# Reshaping a nanobody against a TipAS domain

The target was a TipAS antibiotic-recognition domain-containing protein from Verrucomicrobiae.

Target sequence: MALFTNYDEWRSSITGVCRLELTRSYCEERRKALADESDPATGDFVRAYGPAYRDTVVSWFRQAGEEAVK

Starting nanobody, numbered sequentially along the chain: QVQLVESGGGLVRTGGSLRLSCAASGSISIILTAKWYRQAPGLQREWIATIIDNGPIDYASSVEGRFTGSRENEETVYLYLNNLEPEDTAVYYCEVTEFFLGESYWGQGTQVTVSS

All structures and binding effects here are model predictions, and experiments might show something different.

## The aromatic residues of CDR3 and the Asp44 helix

Round 1 made the CDR3 swap Phe100Gly, which ranked far lower than the starting design, the initial reference. The ring had lain against the target's Phe4, Ser13, Ile14 and Val17, whereas glycine offered only a backbone hydrogen bond to target Arg30, a bond the neighbouring binder residue Leu101 lost. Vacating a largely hydrophobic patch probably explained the drop.

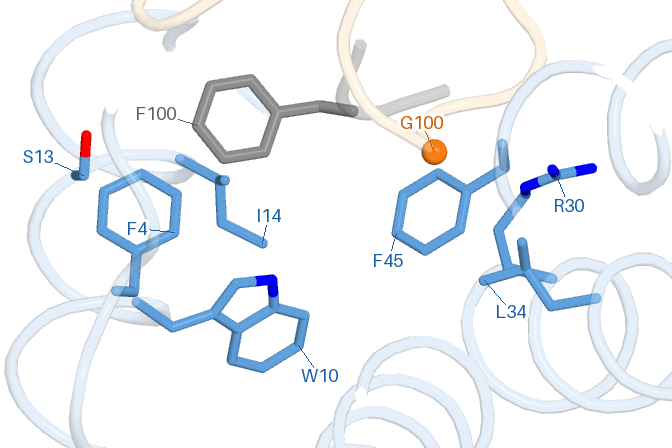
Phe100Gly, with the old side chain in gray, the new residue in orange and target residues including Phe4, Ile14 and Arg30 in blue. In every panel, a dashed line is a polar contact in that particular model; a bond that most other predictions lack is treated as absent in the text.

Thr33His/Phe99Ser, in round 2, also ranked far lower. Binder Thr33 had hydrogen-bonded to target Asp44, and binder Phe99 had nestled among the target's Met1, Phe4, Phe45 and Tyr49. Serine seemed a poor match for that nonpolar cluster, but the variant could not be placed reliably, and either swap could have been responsible.

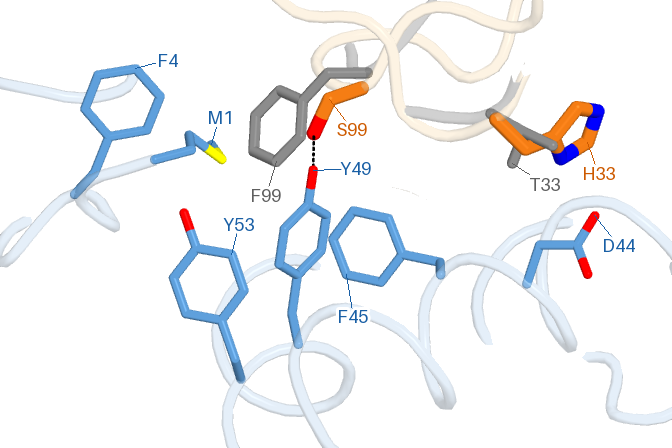
Thr33His/Phe99Ser with target Met1, Phe4, Asp44, Phe45 and Tyr49.

In round 3, Lys35Arg in CDR1 ranked higher and became the reference. The lysine had made no consistent contact, while the arginine formed a salt bridge with target Asp44. Since both are positive, the gain probably came from geometry: arginine reaches slightly farther, and its flat guanidinium group pairs well with a carboxylate.

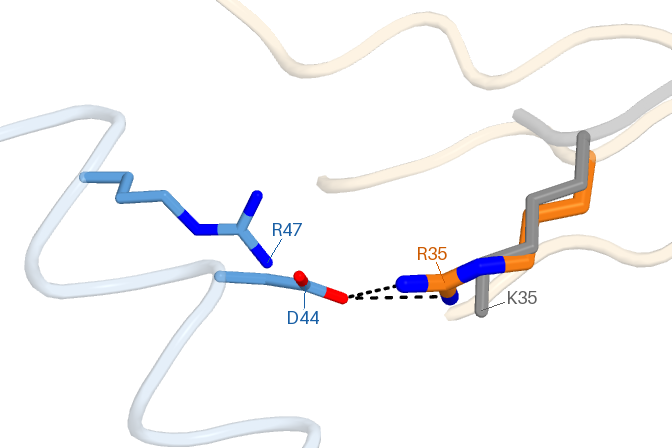
Lys35Arg beside target Asp44 and Arg47.

Round 4 combined Leu32Tyr/Gly102Ser and ranked far lower than the new reference. Binder Leu32 had rested on the target's Asp44, Phe45 and Tyr49, while Gly102 in CDR3 had grazed target Arg30 and Ala41. Both swaps added bulk and a hydroxyl, but no dependable complex emerged to show which mattered.

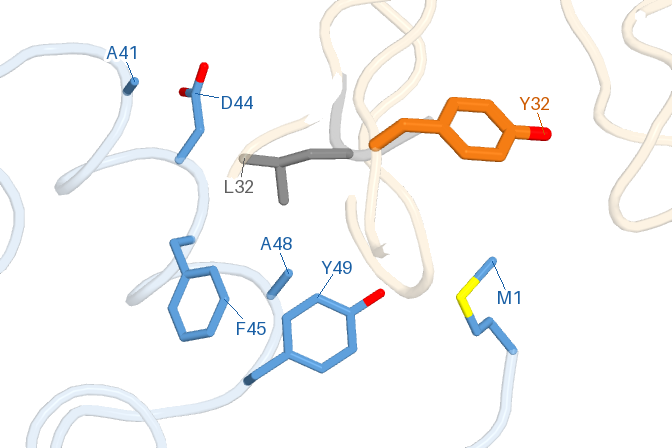
Leu32Tyr among target Asp44, Phe45, Ala48 and Tyr49.

## The Ile14 patch and the CDR1 contacts

With Phe100Asn, round 5 ranked far lower. Of the target surface that the phenylalanine had covered, from Phe4 to Val17 and Cys18, asparagine reached only Ile14, and binder Leu101 came away from Cys18 too. A small polar amide was apparently no substitute for a broad nonpolar ring.

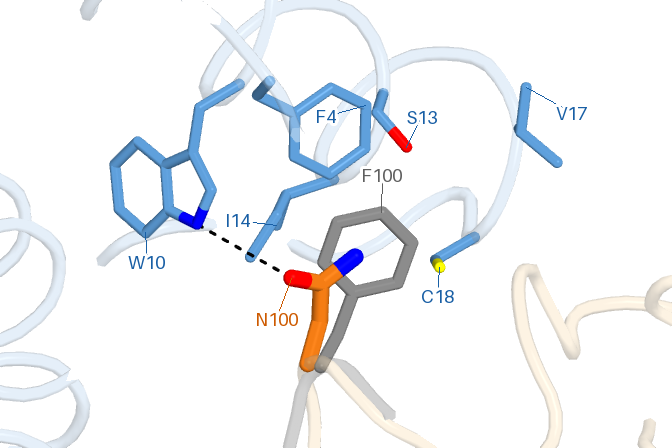
Phe100Asn with target Phe4, Ser13, Ile14, Val17 and Cys18.

Round 6 tried Leu32His/Leu101Phe, and the pair ranked much lower. The histidine touched target Met1 and Tyr49 but gave up Asp44 and Phe45. The phenylalanine kept target Leu20 and Tyr26 while losing Ile14, Cys18 and the backbone bond to Arg30. Binder Phe99 also left target Met1 and Phe4, suggesting a loop shift that could not be pinned on either swap.

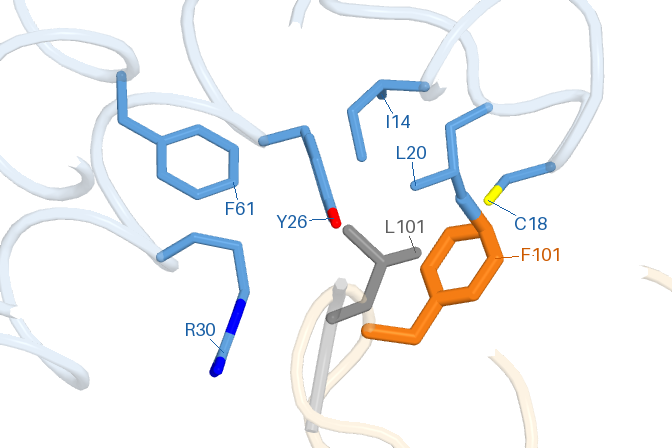
Leu101Phe with target Ile14, Cys18, Leu20, Tyr26 and Arg30.

The double swap of round 7, Phe100Asn/Leu101Gly, ranked far lower. The asparagine touched target Ile14 and found hydrogen bonds to Trp10 and, through its backbone, Arg30, while the glycine merely brushed target Tyr26 and Arg30. The new polar contacts seemingly could not repay the lost packing. Phe100Asn had already done badly alone, so this said little about position 101.

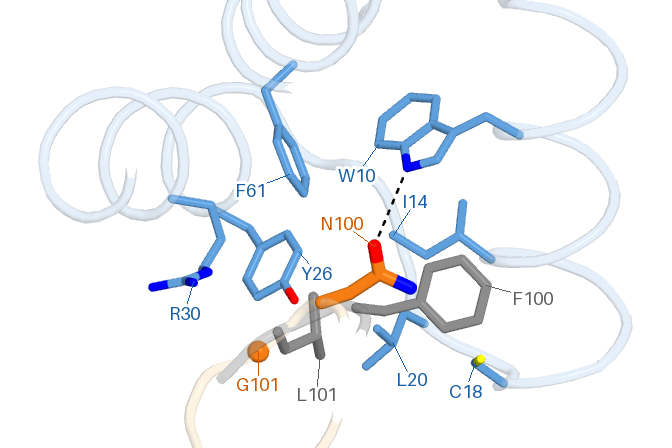
Phe100Asn/Leu101Gly with target Trp10, Ile14, Tyr26 and Arg30.

On its own in round 8, Thr33His ranked far lower. The threonine had both touched and hydrogen-bonded to target Asp44; with histidine, the nanobody had no trustworthy placement. An imidazole may fit poorly where a compact hydroxyl-bearing side chain sat. This swap could therefore have accounted for round 2 without Phe99Ser.

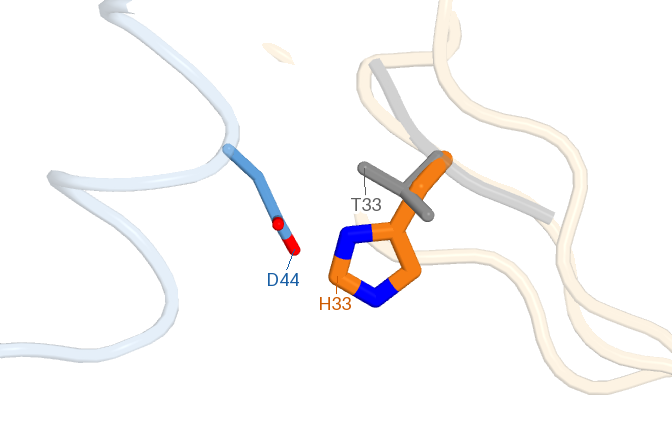
Thr33His next to target Asp44.

## The CDR3 tip near Arg30

Round 9 enlarged the ring with Phe100Trp, which ranked far lower. Tryptophan kept the target's Phe4 and Ile14 and reached Trp10, Leu20 and Phe61, adding backbone bonds to Tyr26 and Arg30, but it left Ser13, Val17 and Cys18. Farther off, binder Glu74 and Phe99 lost target Met1, and binder Leu32 lost target Tyr49. The larger ring may have gained its contacts by unseating the rest of the interface.

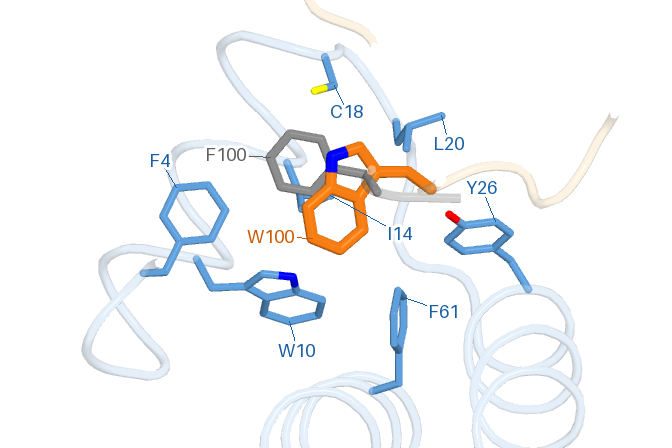
Phe100Trp with target Phe4, Trp10, Ile14, Leu20 and Phe61.

Leu101Asp ranked higher in round 10 and joined Lys35Arg in the reference. Aspartate gave up leucine's packing on the target's Ile14, Cys18, Leu20 and Tyr26 but kept the backbone bond to Arg30. Binder Phe100 gained its own backbone bond to that arginine, though it lost target Val17. An acid may suit the positive surroundings of Arg30, but no salt bridge appeared at this stage, and the contacts only partly explained the gain.

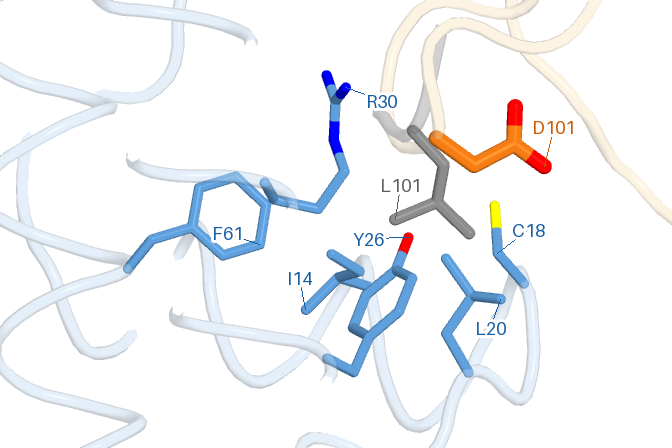
Leu101Asp with target Ile14, Cys18, Leu20, Tyr26 and Arg30.

Next door, Gly102Lys ranked far lower in round 11. Glycine had skimmed target Arg30 and Ala41; lysine only skimmed Arg30, and binder Asp101 lost its backbone bond to that residue. Charge repulsion was one plausible cause, and a loop shape that needed glycine's flexibility was another.

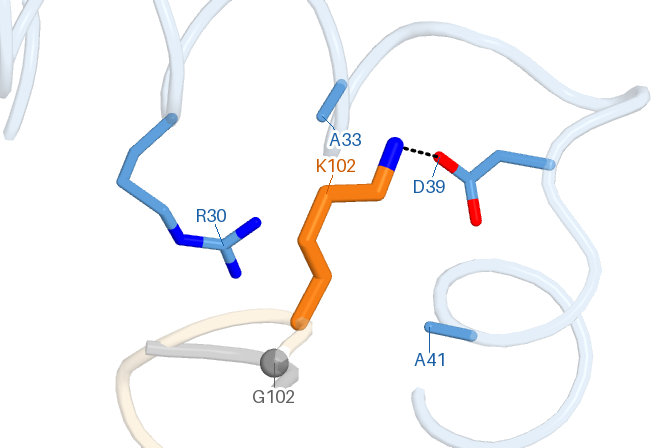
Gly102Lys near target Arg30, Ala33, Asp39 and Ala41.

## The Arg19 loop and the surface around Tyr49

Round 12 brought Ser29Phe/Leu32Met, which ranked higher, and both swaps entered the reference. Methionine kept leucine's contacts with the target's Asp44, Phe45 and Tyr49, while position 29 exchanged a glancing contact with target Cys18 for one with Arg19. The new contacts lay elsewhere: binder Val2 met target Arg19, and binder Ile28 settled on Gly16 with a backbone bond to Arg19, although binder Phe100 lost Cys18. The pair may have seated the nanobody better on this target loop, but neither swap was tested alone.

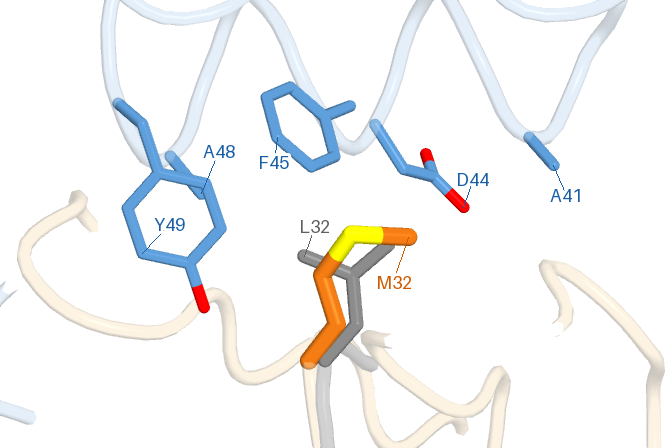
Leu32Met among target Asp44, Phe45, Ala48 and Tyr49.

For Phe100Pro, in round 13, the ranking was far lower. The phenylalanine had covered the target's Phe4, Ser13, Ile14 and Val17 and bonded through its backbone to Arg30. Proline removes the aromatic ring and constrains the backbone, and either change could have hurt, but the modelled complex was too uncertain to read.

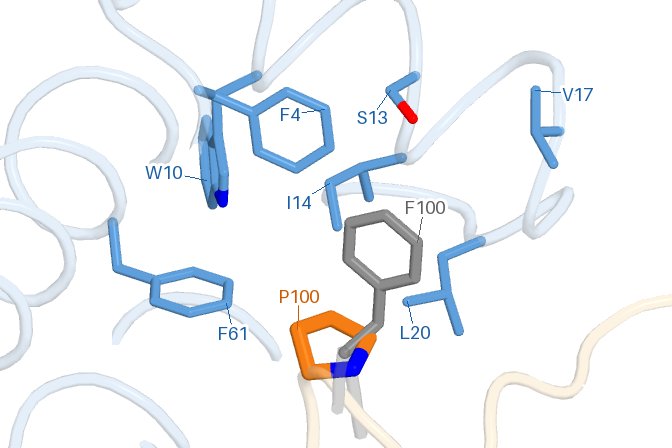
Phe100Pro with target Phe4, Ser13, Ile14 and Val17.

Round 14 paired Arg35Leu/Ile52Thr and ranked far lower. The arginine had supplied the salt bridge to target Asp44, and the CDR2 isoleucine had leaned on target Arg47 and Ala48. Leucine cannot form that bridge and threonine offers less nonpolar surface, so both may have contributed. The variant found no convincing position on the target.

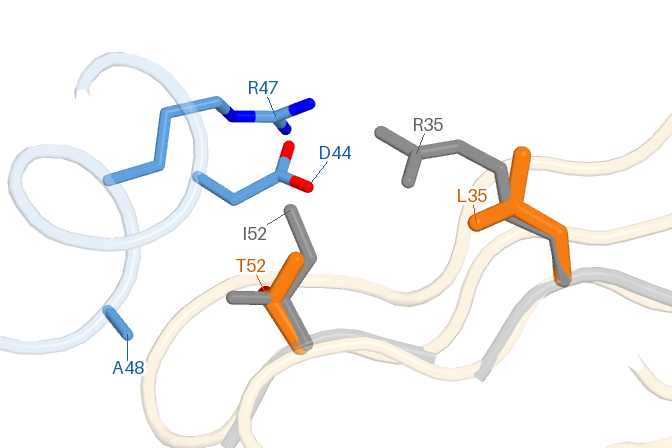
Arg35Leu/Ile52Thr laid onto the earlier design's pose, with target Asp44, Arg47 and Ala48.

Ile28Trp, the swap in round 15, ranked lower. Tryptophan stayed on target Val17 but lost Gly16 and the backbone bond to Arg19. The binder's Val2 and Asp101 also parted from target Arg19 and Leu20, respectively. The bulky indole probably pushed this edge of the nanobody away from the loop.

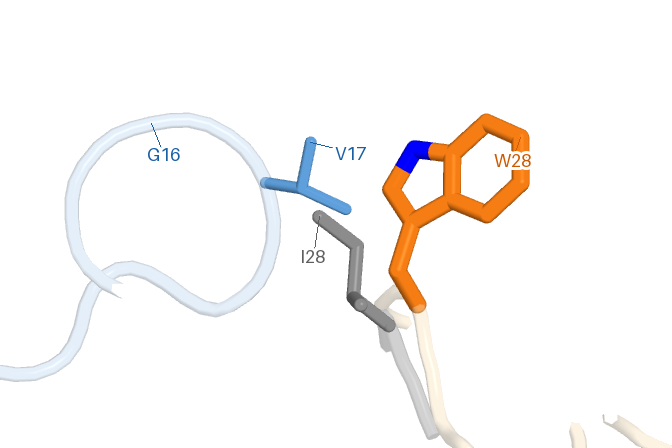
Ile28Trp beside target Gly16 and Val17.

In round 16, Thr97Glu/Phe99Leu ranked much lower. The threonine had sat against target Ala41, whereas glutamate put a negative charge close to target Asp44. Leucine retained the target's Met1, Phe45 and Tyr49 but missed Phe4 and Tyr53, and the contacts gained in round 12 disappeared. Repulsion and reduced aromatic packing were both plausible causes and could not be separated.

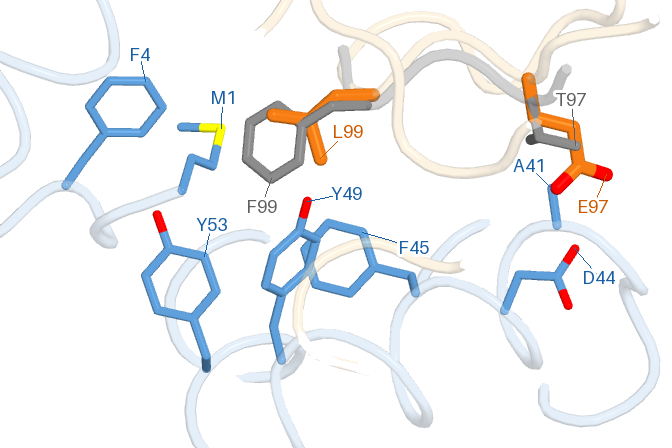
Thr97Glu/Phe99Leu with target Phe4, Ala41, Asp44, Phe45, Tyr49 and Tyr53.

Thr33Gly/Asp53Asn followed in round 17 and ranked far lower. Binder Thr33 had rested against target Asp44, while Asp53 in CDR2 had hydrogen-bonded to target Tyr49 and the backbone of Met1. Glycine removes a side chain, and asparagine replaces a charged acceptor with a neutral amide. Without a reliable structure, the share of each remained open.

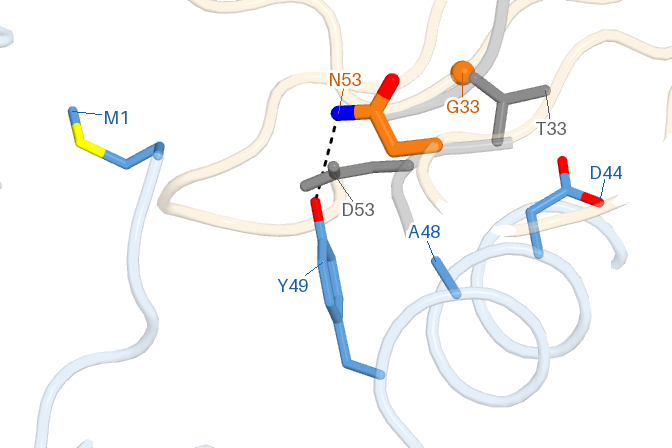
Thr33Gly/Asp53Asn with target Met1, Asp44, Ala48 and Tyr49.

Round 18, Ile28Gly, ranked about level with the reference, which kept its isoleucine. Packing on target Gly16 and Val17 and the backbone bond to Arg19 gave way to faint touches on Val17 and Arg19. Those contacts thus seemed to be worth little, which suggested that tryptophan's problem at this position had been its bulk.

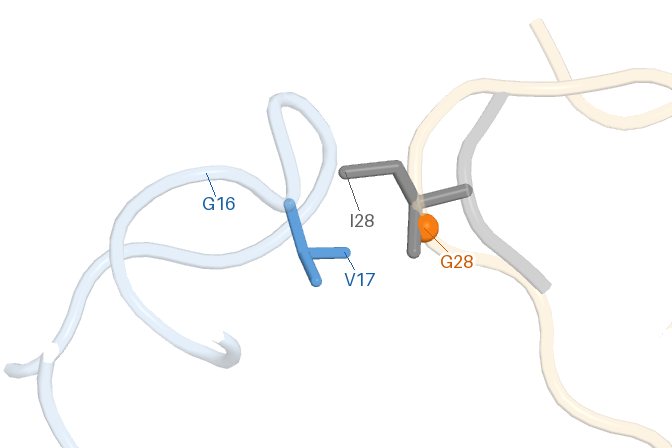
Ile28Gly beside target Gly16 and Val17.

With Ile30His/Thr33Lys, round 19 ranked far lower. Histidine touched target Met1 as isoleucine had, and lysine kept the contact with target Asp44 while adding a salt bridge. Binder Val2 and Ile28 lost contacts with the target's Arg19 loop, but after round 18 that seemed an incomplete explanation. Crowding at position 33 or added polarity at position 30 may have outweighed the new bridge.

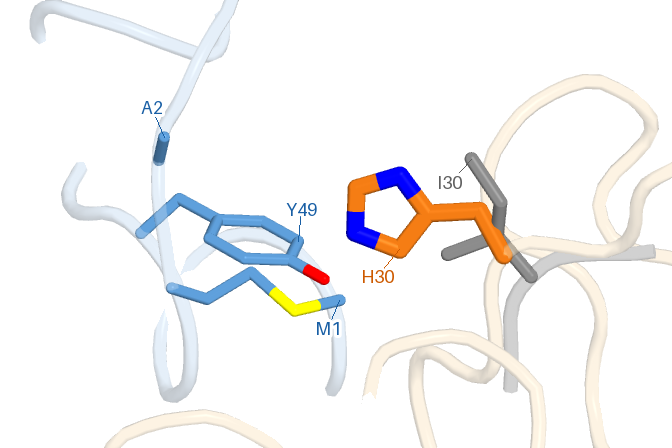
Ile30His with target Met1, Ala2 and Tyr49.

## The interface as a whole

The best design was the reference from round 12, carrying Ser29Phe/Leu32Met/Lys35Arg/Leu101Asp. It ranked far higher than the start, and its interface was predicted with confidence.

Final sequence: QVQLVESGGGLVRTGGSLRLSCAASGSIFIIMTARWYRQAPGLQREWIATIIDNGPIDYASSVEGRFTGSRENEETVYLYLNNLEPEDTAVYYCEVTEFFDGESYWGQGTQVTVSS

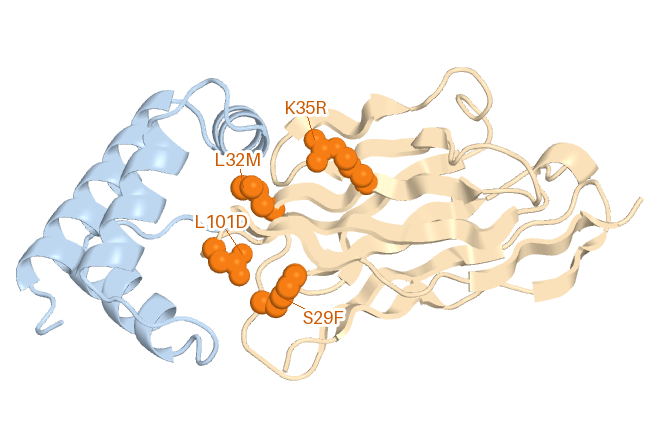
The whole final complex, with the target in pale blue, the binder in pale orange and the side chains that differ from the start as orange spheres.

The predictions favored a hydrophobic centre built on the binder's CDR3 phenylalanines. Phe100 covered the target patch around Phe4, Ile14 and Val17, and glycine, asparagine, proline and tryptophan all ranked far lower there. Phe99 filled the target cluster of Met1, Phe4, Phe45, Tyr49 and Tyr53, though it was never changed alone.

Around that centre, the predictions favored complementary charges. Arginine at binder position 35 paired with target Asp44, and binder Asp58 with target Arg47. Aspartate was preferred to leucine at position 101, and in the final model it joined binder Glu98 in salt bridges to target Arg19, while the CDR3 backbone held target Arg30. Beside the target's Asp44 helix, the best design used a flexible nonpolar methionine at 32, a compact threonine at 33, isoleucine at 52 and a hydrogen-bonding aspartate at 53. Position 28 could do without its side chain.

Beyond replacing Phe100, the single swaps argued against tryptophan at binder position 28, histidine at 33 and lysine at 102. Paired swaps warned less firmly against rings at 32 and an acid at 97, near target Asp44. Added contacts did not guarantee a higher rank, and the predictions favored matching the target's charges at the rim while leaving the aromatic centre seated.